A binder for MazF, an mRNA interferase from Actinomycetes, faced a mixed chemical problem. The site combined nonpolar side chains, which favor burial, with acidic groups and exposed backbone, which need polar partners once water is displaced.

Target sequence: MVNPRFGEVWNAPSGSVLPGGMLCLIVSSDDFNRIRRQYVIVEVVADQLSGDAIICDLGPIGVALTGAPFTVGSSWFAEAESPLAVLDKPIARRAADQIRAILGP

Starting nanobody (VHH): EVQLVESGGGLVQPGGSLRLSCAASGGTISGAVIGWFRQAPGKEREFVAAIKTSNDNTAYADSVKGRFTISADNSKNTAYLQMNSLKPEDTAVYYCAKIEYRGRSDWGQGTLVTVSS

Computed backbone of the complex, before any changes:
Amino acid sequence: MVNPRFGEVWNAPSGSVLPGGMLCLIVSSDDFNRIRRQYVIVEVVADQLSGDAIICDLGPIGVALTGAPFTVGSSWFAEAESPLAVLDKPIARRAADQIRAILGP
Amino acid sequence: EVQLVESGGGLVQPGGSLRLSCAASGGTISGAVIGWFRQAPGKEREFVAAIKTSNDNTAYADSVKGRFTISADNSKNTAYLQMNSLKPEDTAVYYCAKIEYRGRSDWGQGTLVTVSS
Repeated sequence: MVNPRFGEVWNAPSGSVLPGGMLCLIVSSDDFNRIRRQYVIVEVVADQLSGDAIICDLGPIGVALTGAPFTVGSSWFAEAESPLAVLDKPIARRAADQIRAILGP
Repeated sequence: EVQLVESGGGLVQPGGSLRLSCAASGGTISGAVIGWFRQAPGKEREFVAAIKTSNDNTAYADSVKGRFTISADNSKNTAYLQMNSLKPEDTAVYYCAKIEYRGRSDWGQGTLVTVSS
């Protein structure tokens, strides 16, 4: 059983409610993930940026679509073996901060 | 689909160097993101380094920064991992992968690196 953590980029499972095999960045805290067995994620795409999309640049891995977070359960990672990347802490924090900024007061 | 073959692993003493190669066939690495990963016995596979081949932008795991260098040669359809100042903790099977944004990533079969006196 894998232990997905804040700041990690993972493959989504095939056949999920999201496009199968999408990359996702975990933006929920390690404590939340452990206690709830749930994860707040955002999609990671290669370099398909345009216009007014809310995104966070992740360097070589691509960009996170931080304007569209959503929650998944632990079954999301049932077939995964490892993360595909671990972001530097400042980059991961920036993505989380963008999500905090779209929440109301 | 891309087929990836790692090579260059072996036995080396602490402080030594090795260069791993990841040769691709059946597709190109140009414009792709290529990653190196490693798995020690009984441990989870961990990220080591990645490169975006279109602009040579790179990222490294903290444990290897300053010691390992990822590169790519698009004309040879091959990515490389230069590993310097090797430590016993670097002992693992090393894998390369073409990172996919939809679908499964393509993985190589792995090459064993052993760092031991």

All structures and outcomes here came from computation, and none was measured. Residues are numbered sequentially along each chain, without an antibody scheme, and every edit is to the binder. The starting design could not be placed reliably on the target.

## Round 1

With I51S and A59L, both in CDR2, predicted binding came out far stronger than for the start. A defined complex appeared, in which L59 packed against target P60, I61 and L87, while S51 only grazed P60. Leucine's longer nonpolar side chain plausibly reached a patch that alanine could not cover, although the edits were not tested separately. This variant became the current lead.

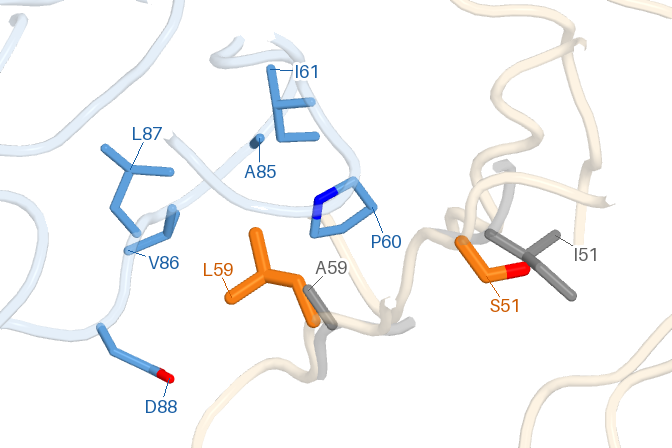
A59L and I51S near target P60, I61 and L87, with old side chains gray, new ones orange and target residues blue. Throughout, dashed lines are the polar contacts of just the one model drawn; some don't hold up in repeat predictions, and the text doesn't count them.

## Round 2

L59I with R104G, in CDR3, loosened the predicted grip. I59 kept target P60 and I61 but lost L87, perhaps because isoleucine branches closer to the backbone. Glycine gave up R104's salt bridge to target E79. Binder N57 also lost its hydrogen bond to target G59, while binder R45 gained a backbone hydrogen bond to target S82. Neither edit was kept.

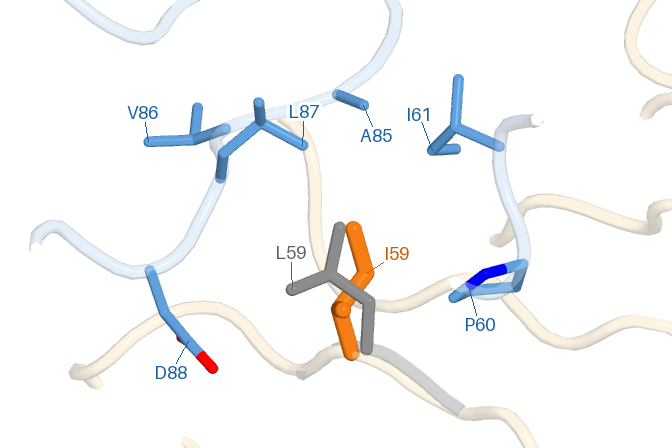
L59I beside target P60, I61 and L87.

## Round 3

L59A, Y101R and R102W against the current lead gave the lead a large predicted advantage. No reliable pose remained. In CDR3, Y101 had rested on target L23, V44, V45, A46 and I61 and hydrogen-bonded to the I61 backbone, whereas R102 had only brushed G20 and G21. Putting a charge on that nonpolar surface while shortening L59 probably weakened both packing regions.

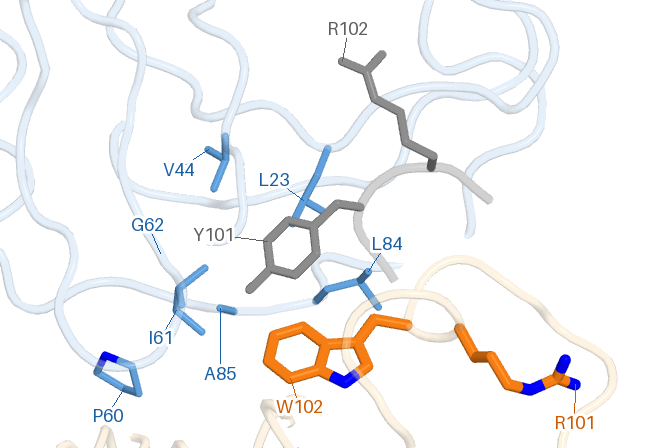
Y101R and R102W, laid onto the earlier pose, near target L23, V44 and I61.

## Round 4

With S51T and N57W, modelled binding came out far weaker, and the binder could no longer be placed. S51 had contributed little contact, but N57 in CDR2 had packed on target G59 and P60 and hydrogen-bonded to the G59 backbone. Tryptophan may have been too bulky so close to the target's main chain.

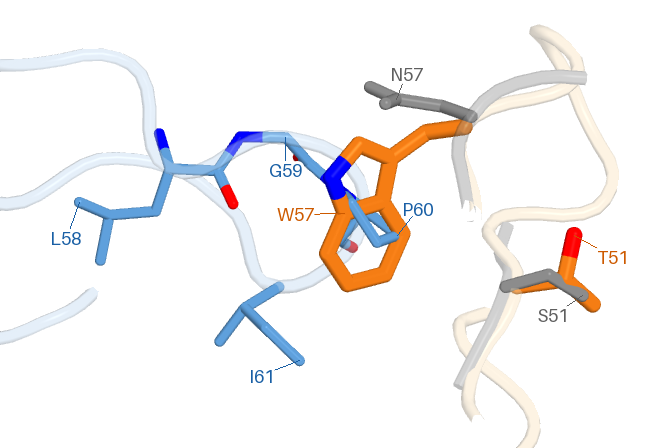
N57W and S51T, laid onto the earlier pose, near target G59 and P60.

## Round 5

R102N and R104F loosened the predicted grip sharply, leaving no convincing pose. Phenylalanine could not replace R104's salt bridge to target E79, and R102 had made only glancing contacts. Removing both positive charges from CDR3 may have been costly beside an acidic surface.

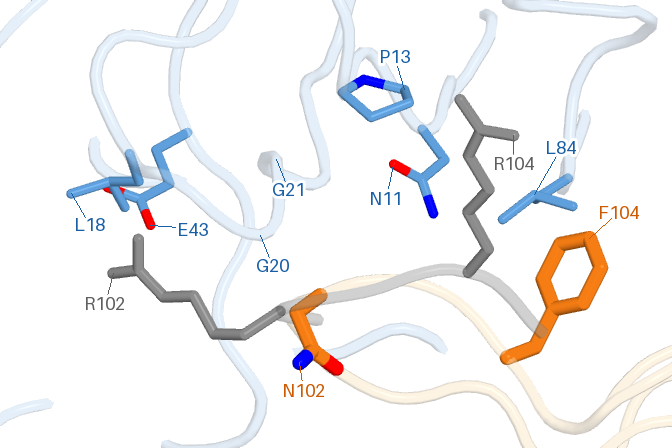
R104F and R102N, laid onto the earlier pose, near target N11, G20 and E43.

## Round 6

S51T and E100D against the current lead left the lead far ahead in predicted binding. S51 had merely skimmed target P60, and E100 in CDR3 had skimmed N11 and L23, yet these conservative changes left no dependable pose. The contacts did not explain the result.

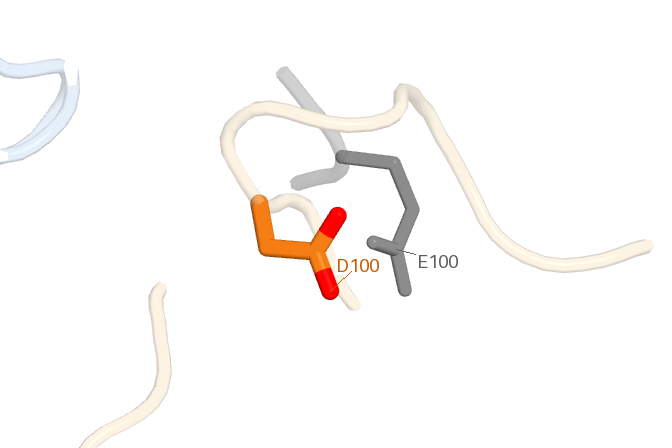
E100D, with no target residue close enough to be drawn.

## Round 7

With N57S and L59A, computed binding came out far weaker. A pose survived, but both positions now packed only on target P60. Serine lost the hydrogen bond and packing with target G59, and alanine fell short of I61 and L87. Either loss could have mattered, and the current lead stayed as it was.

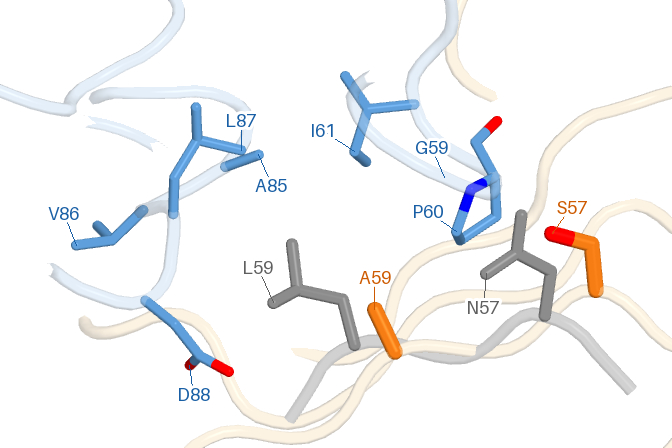
L59A and N57S near target G59, P60, I61 and L87.

## Round 8

S51I, N57S and G103R tightened the predicted grip, and all were carried into the current lead. Restored I51 grazed target P60 just as serine had, and S57 again gave up target G59. In CDR3, R103 kept glycine's backbone hydrogen bonds to target N11 and G20.

The edited positions showed no new contact to explain the gain, but their neighbors differed. R102 now formed a salt bridge with target E43, Y101 shared a backbone hydrogen bond with target L23, and R104 only brushed E79. Replacing flexible glycine may have settled the loop. Since serine at 57 was tolerated here, L59A looked the likelier cause of the previous loss.

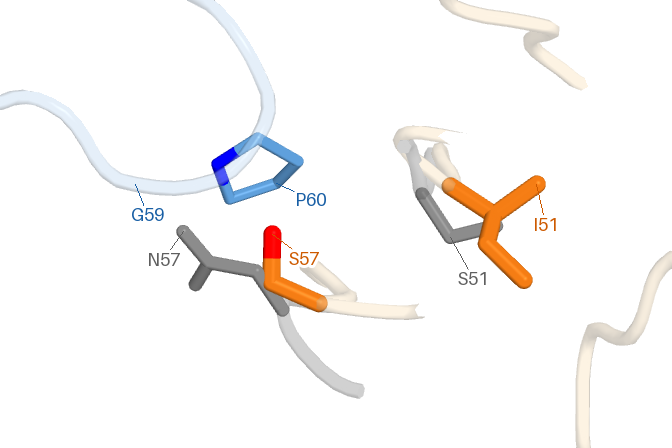
N57S and S51I beside target G59 and P60.

## Round 9

L59I and S105D against the current lead gave the lead a wide predicted advantage, and the variant had no reliable pose. Isoleucine had already failed to reach target L87 in round 2. S105 in CDR3 had lightly touched target L84, so aspartate may also have brought an unwelcome charge near a nonpolar side chain.

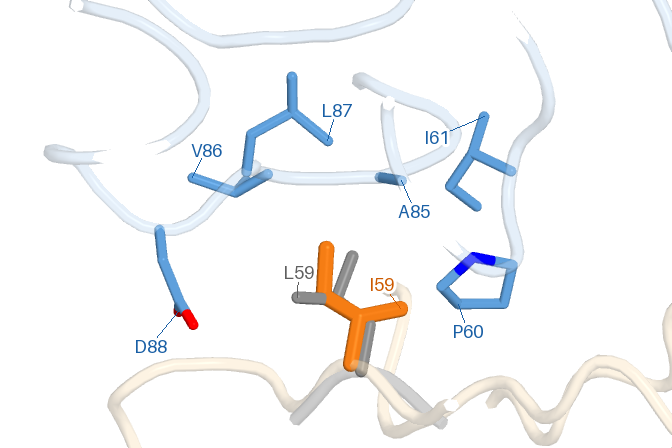
L59I near target P60, I61 and L87.

## Round 10

With S57N, Y101W and R102E, predicted binding came out far weaker, with no settled placement. Asparagine at 57 had been accommodated before, which cast suspicion on CDR3. Tryptophan is larger than tyrosine and lacks its hydroxyl, so it may have fitted poorly among target L23, V44 and I61. Glutamate put a like charge where R102 had paired with target E43.

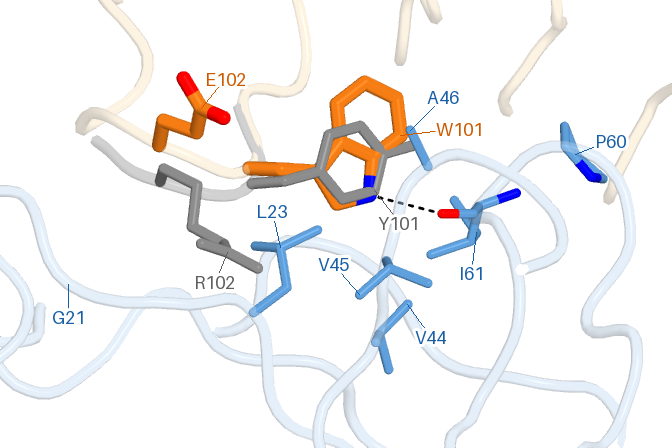
Y101W and R102E near target L23, V44, V45 and I61.

## Round 11

Y101I, R102Y and R103A greatly loosened the modelled grip, and the pose was lost. Isoleucine kept position 101 nonpolar but offered neither a broad ring nor a hydroxyl. Tyrosine removed R102's salt bridge to target E43. Alanine could in principle have kept R103's backbone bonds to target N11 and G20, but the blame could not be divided.

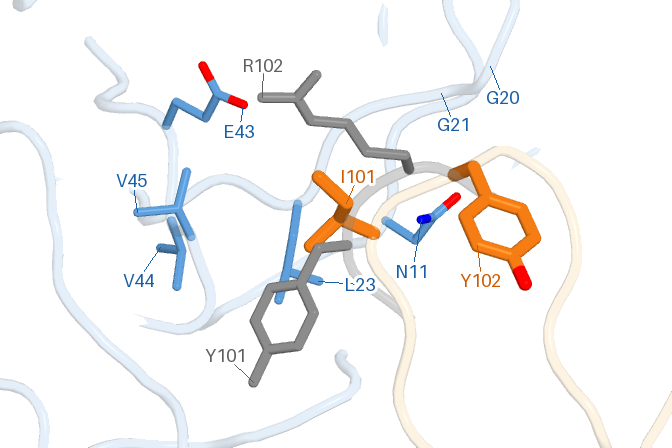
Y101I and R102Y, laid onto the earlier pose, near target L23, E43 and V44.

## Round 12

K52S and I99L against the current lead left the lead far stronger in the prediction. In CDR2, K52 had formed a salt bridge with target D47 and packed on P60, while I99 in CDR3 had only brushed L23, I61 and L84. The variant could not be placed, possibly because serine was too short to span the gap that lysine had crossed.

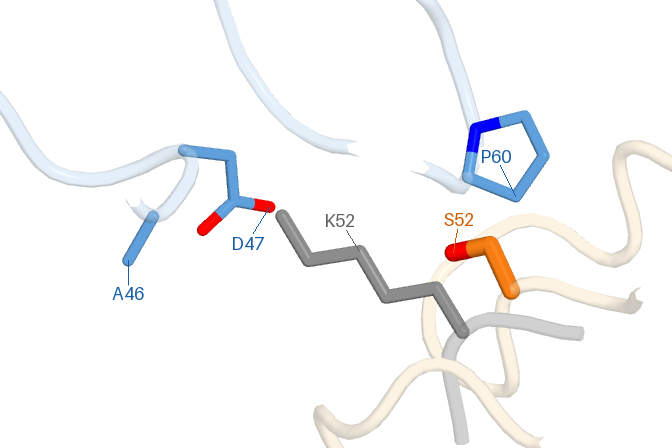
K52S near target A46, D47 and P60.

## Round 13

With L59M, Y101M and R104L, computed binding came out far weaker, without a trustworthy pose. R104 had by then only skimmed target N11, P13 and E79, so the methionines were likelier suspects. Although nonpolar, their flexible chains may have matched the target less closely than leucine at P60, I61 and L87 or tyrosine at L23 and V44.

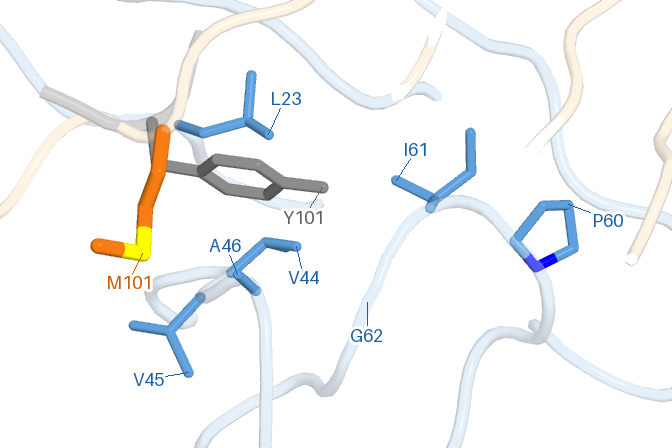
Y101M, laid onto the earlier pose, near target L23, V44 and I61.

## Round 14

K52R and R102Y tightened the predicted grip, and both joined the current lead. R52 still packed on target P60 but exchanged lysine's D47 salt bridge for hydrogen bonds to the backbone of A46 and P60. Y102 gave up the E43 salt bridge and only grazed target G20, G21, E43 and V45. Y101 stopped packing on target I61 but kept its hydrogen bond there.

Arginine's broad guanidinium group can donate to several carbonyls at once, which may have outweighed these losses, although neither edit was isolated. Tolerance of Y102 also suggested that round 11 had suffered from its other edits.

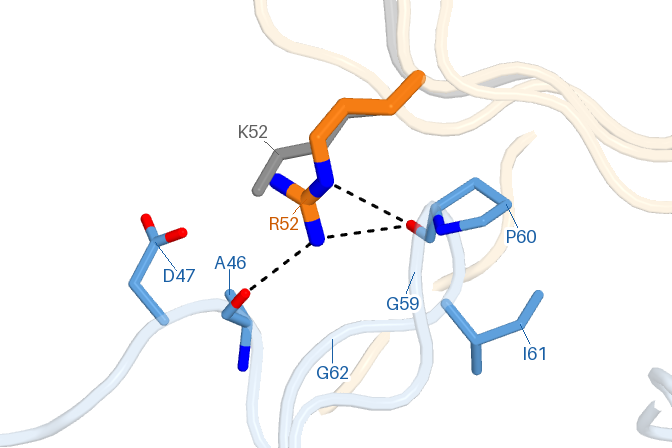
K52R near target A46, D47 and P60.

## Round 15

Y101L and R103H against the current lead gave the lead a large predicted advantage, and no credible pose remained. Leucine could not reproduce tyrosine's hydrogen bond to target I61 or its flat face against L23, V44, V45 and A46. R103 had bonded through its backbone, so histidine's part was unclear.

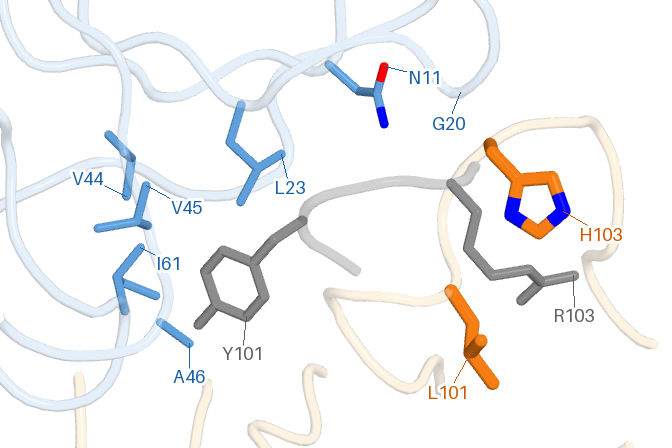
Y101L and R103H, laid onto the earlier pose, near target N11, G20, L23 and I61.

## Round 16

With E100G and Y102M, modelled binding came out far weaker, and placement became uncertain. Both original residues had touched the target only lightly, so lost contacts explained little. As with E100D earlier, the change at 100 may have disturbed the loop that presented Y101.

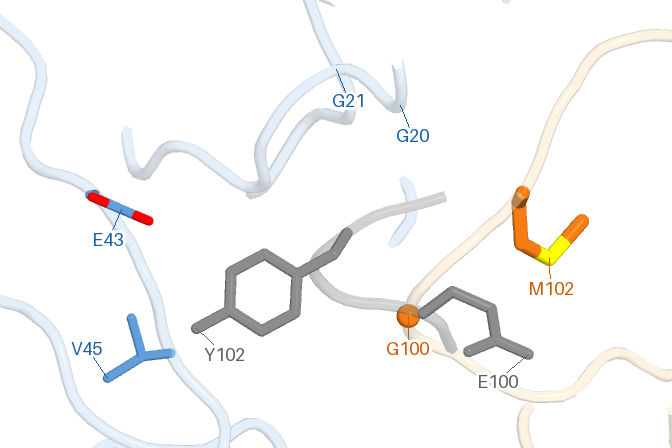
Y102M and E100G, laid onto the earlier pose, near target G20, G21, E43 and V45.

## Round 17

R52Y, L59V and Y101Q loosened the predicted grip severely and left no reliable pose. Tyrosine lacked R52's array of donors for the backbone of target A46 and P60, valine had less reach toward L87, and glutamine replaced an aromatic ring with a polar amide. Any of these could have contributed, and none was kept.

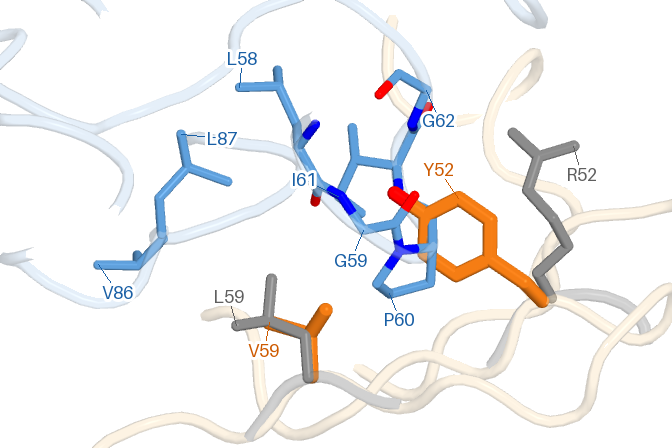
R52Y and L59V, laid onto the earlier pose, near target P60, I61 and L87.

## What the predictions favor

The best design came from round 14. It differed from the start by K52R, N57S, A59L, R102Y and G103R, and had a confidently modelled interface and far stronger predicted binding.

Final sequence: EVQLVESGGGLVQPGGSLRLSCAASGGTISGAVIGWFRQAPGKEREFVAAIRTSNDSTLYADSVKGRFTISADNSKNTAYLQMNSLKPEDTAVYYCAKIEYYRRSDWGQGTLVTVSS

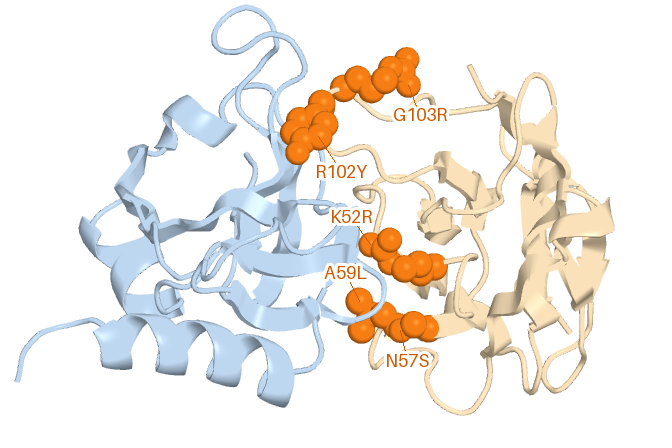
The final complex, with the target pale blue, the binder pale orange and side chains that differ from the start as orange spheres.

The predictions favor leucine at binder 59, spanning target P60, I61 and L87, and tyrosine at 101, covering L23 and V44 through A46 while hydrogen-bonding to the I61 backbone. Every variant replacing either fared worse, though always alongside other edits. They also favor a long donor such as arginine at 52, a small residue at 57, and a backbone at 103 positioned to bond with target N11 and G20.

The unedited framework completed the modelled interface. Binder F37, F47 and W107 packed on target L84, and binder R45 and K65 formed salt bridges with target E81 and D88, though binder D62 sat close to the like charge of D88.

The predictions argue against shortening 52 or 59, adding bulk at 57, replacing the tyrosine at 101, introducing acids at 102 or 105, and treating a lightly contacting residue such as E100 as free to change. On this target, they favor fitted nonpolar packing and hydrogen bonds to exposed backbone over preserving every salt bridge.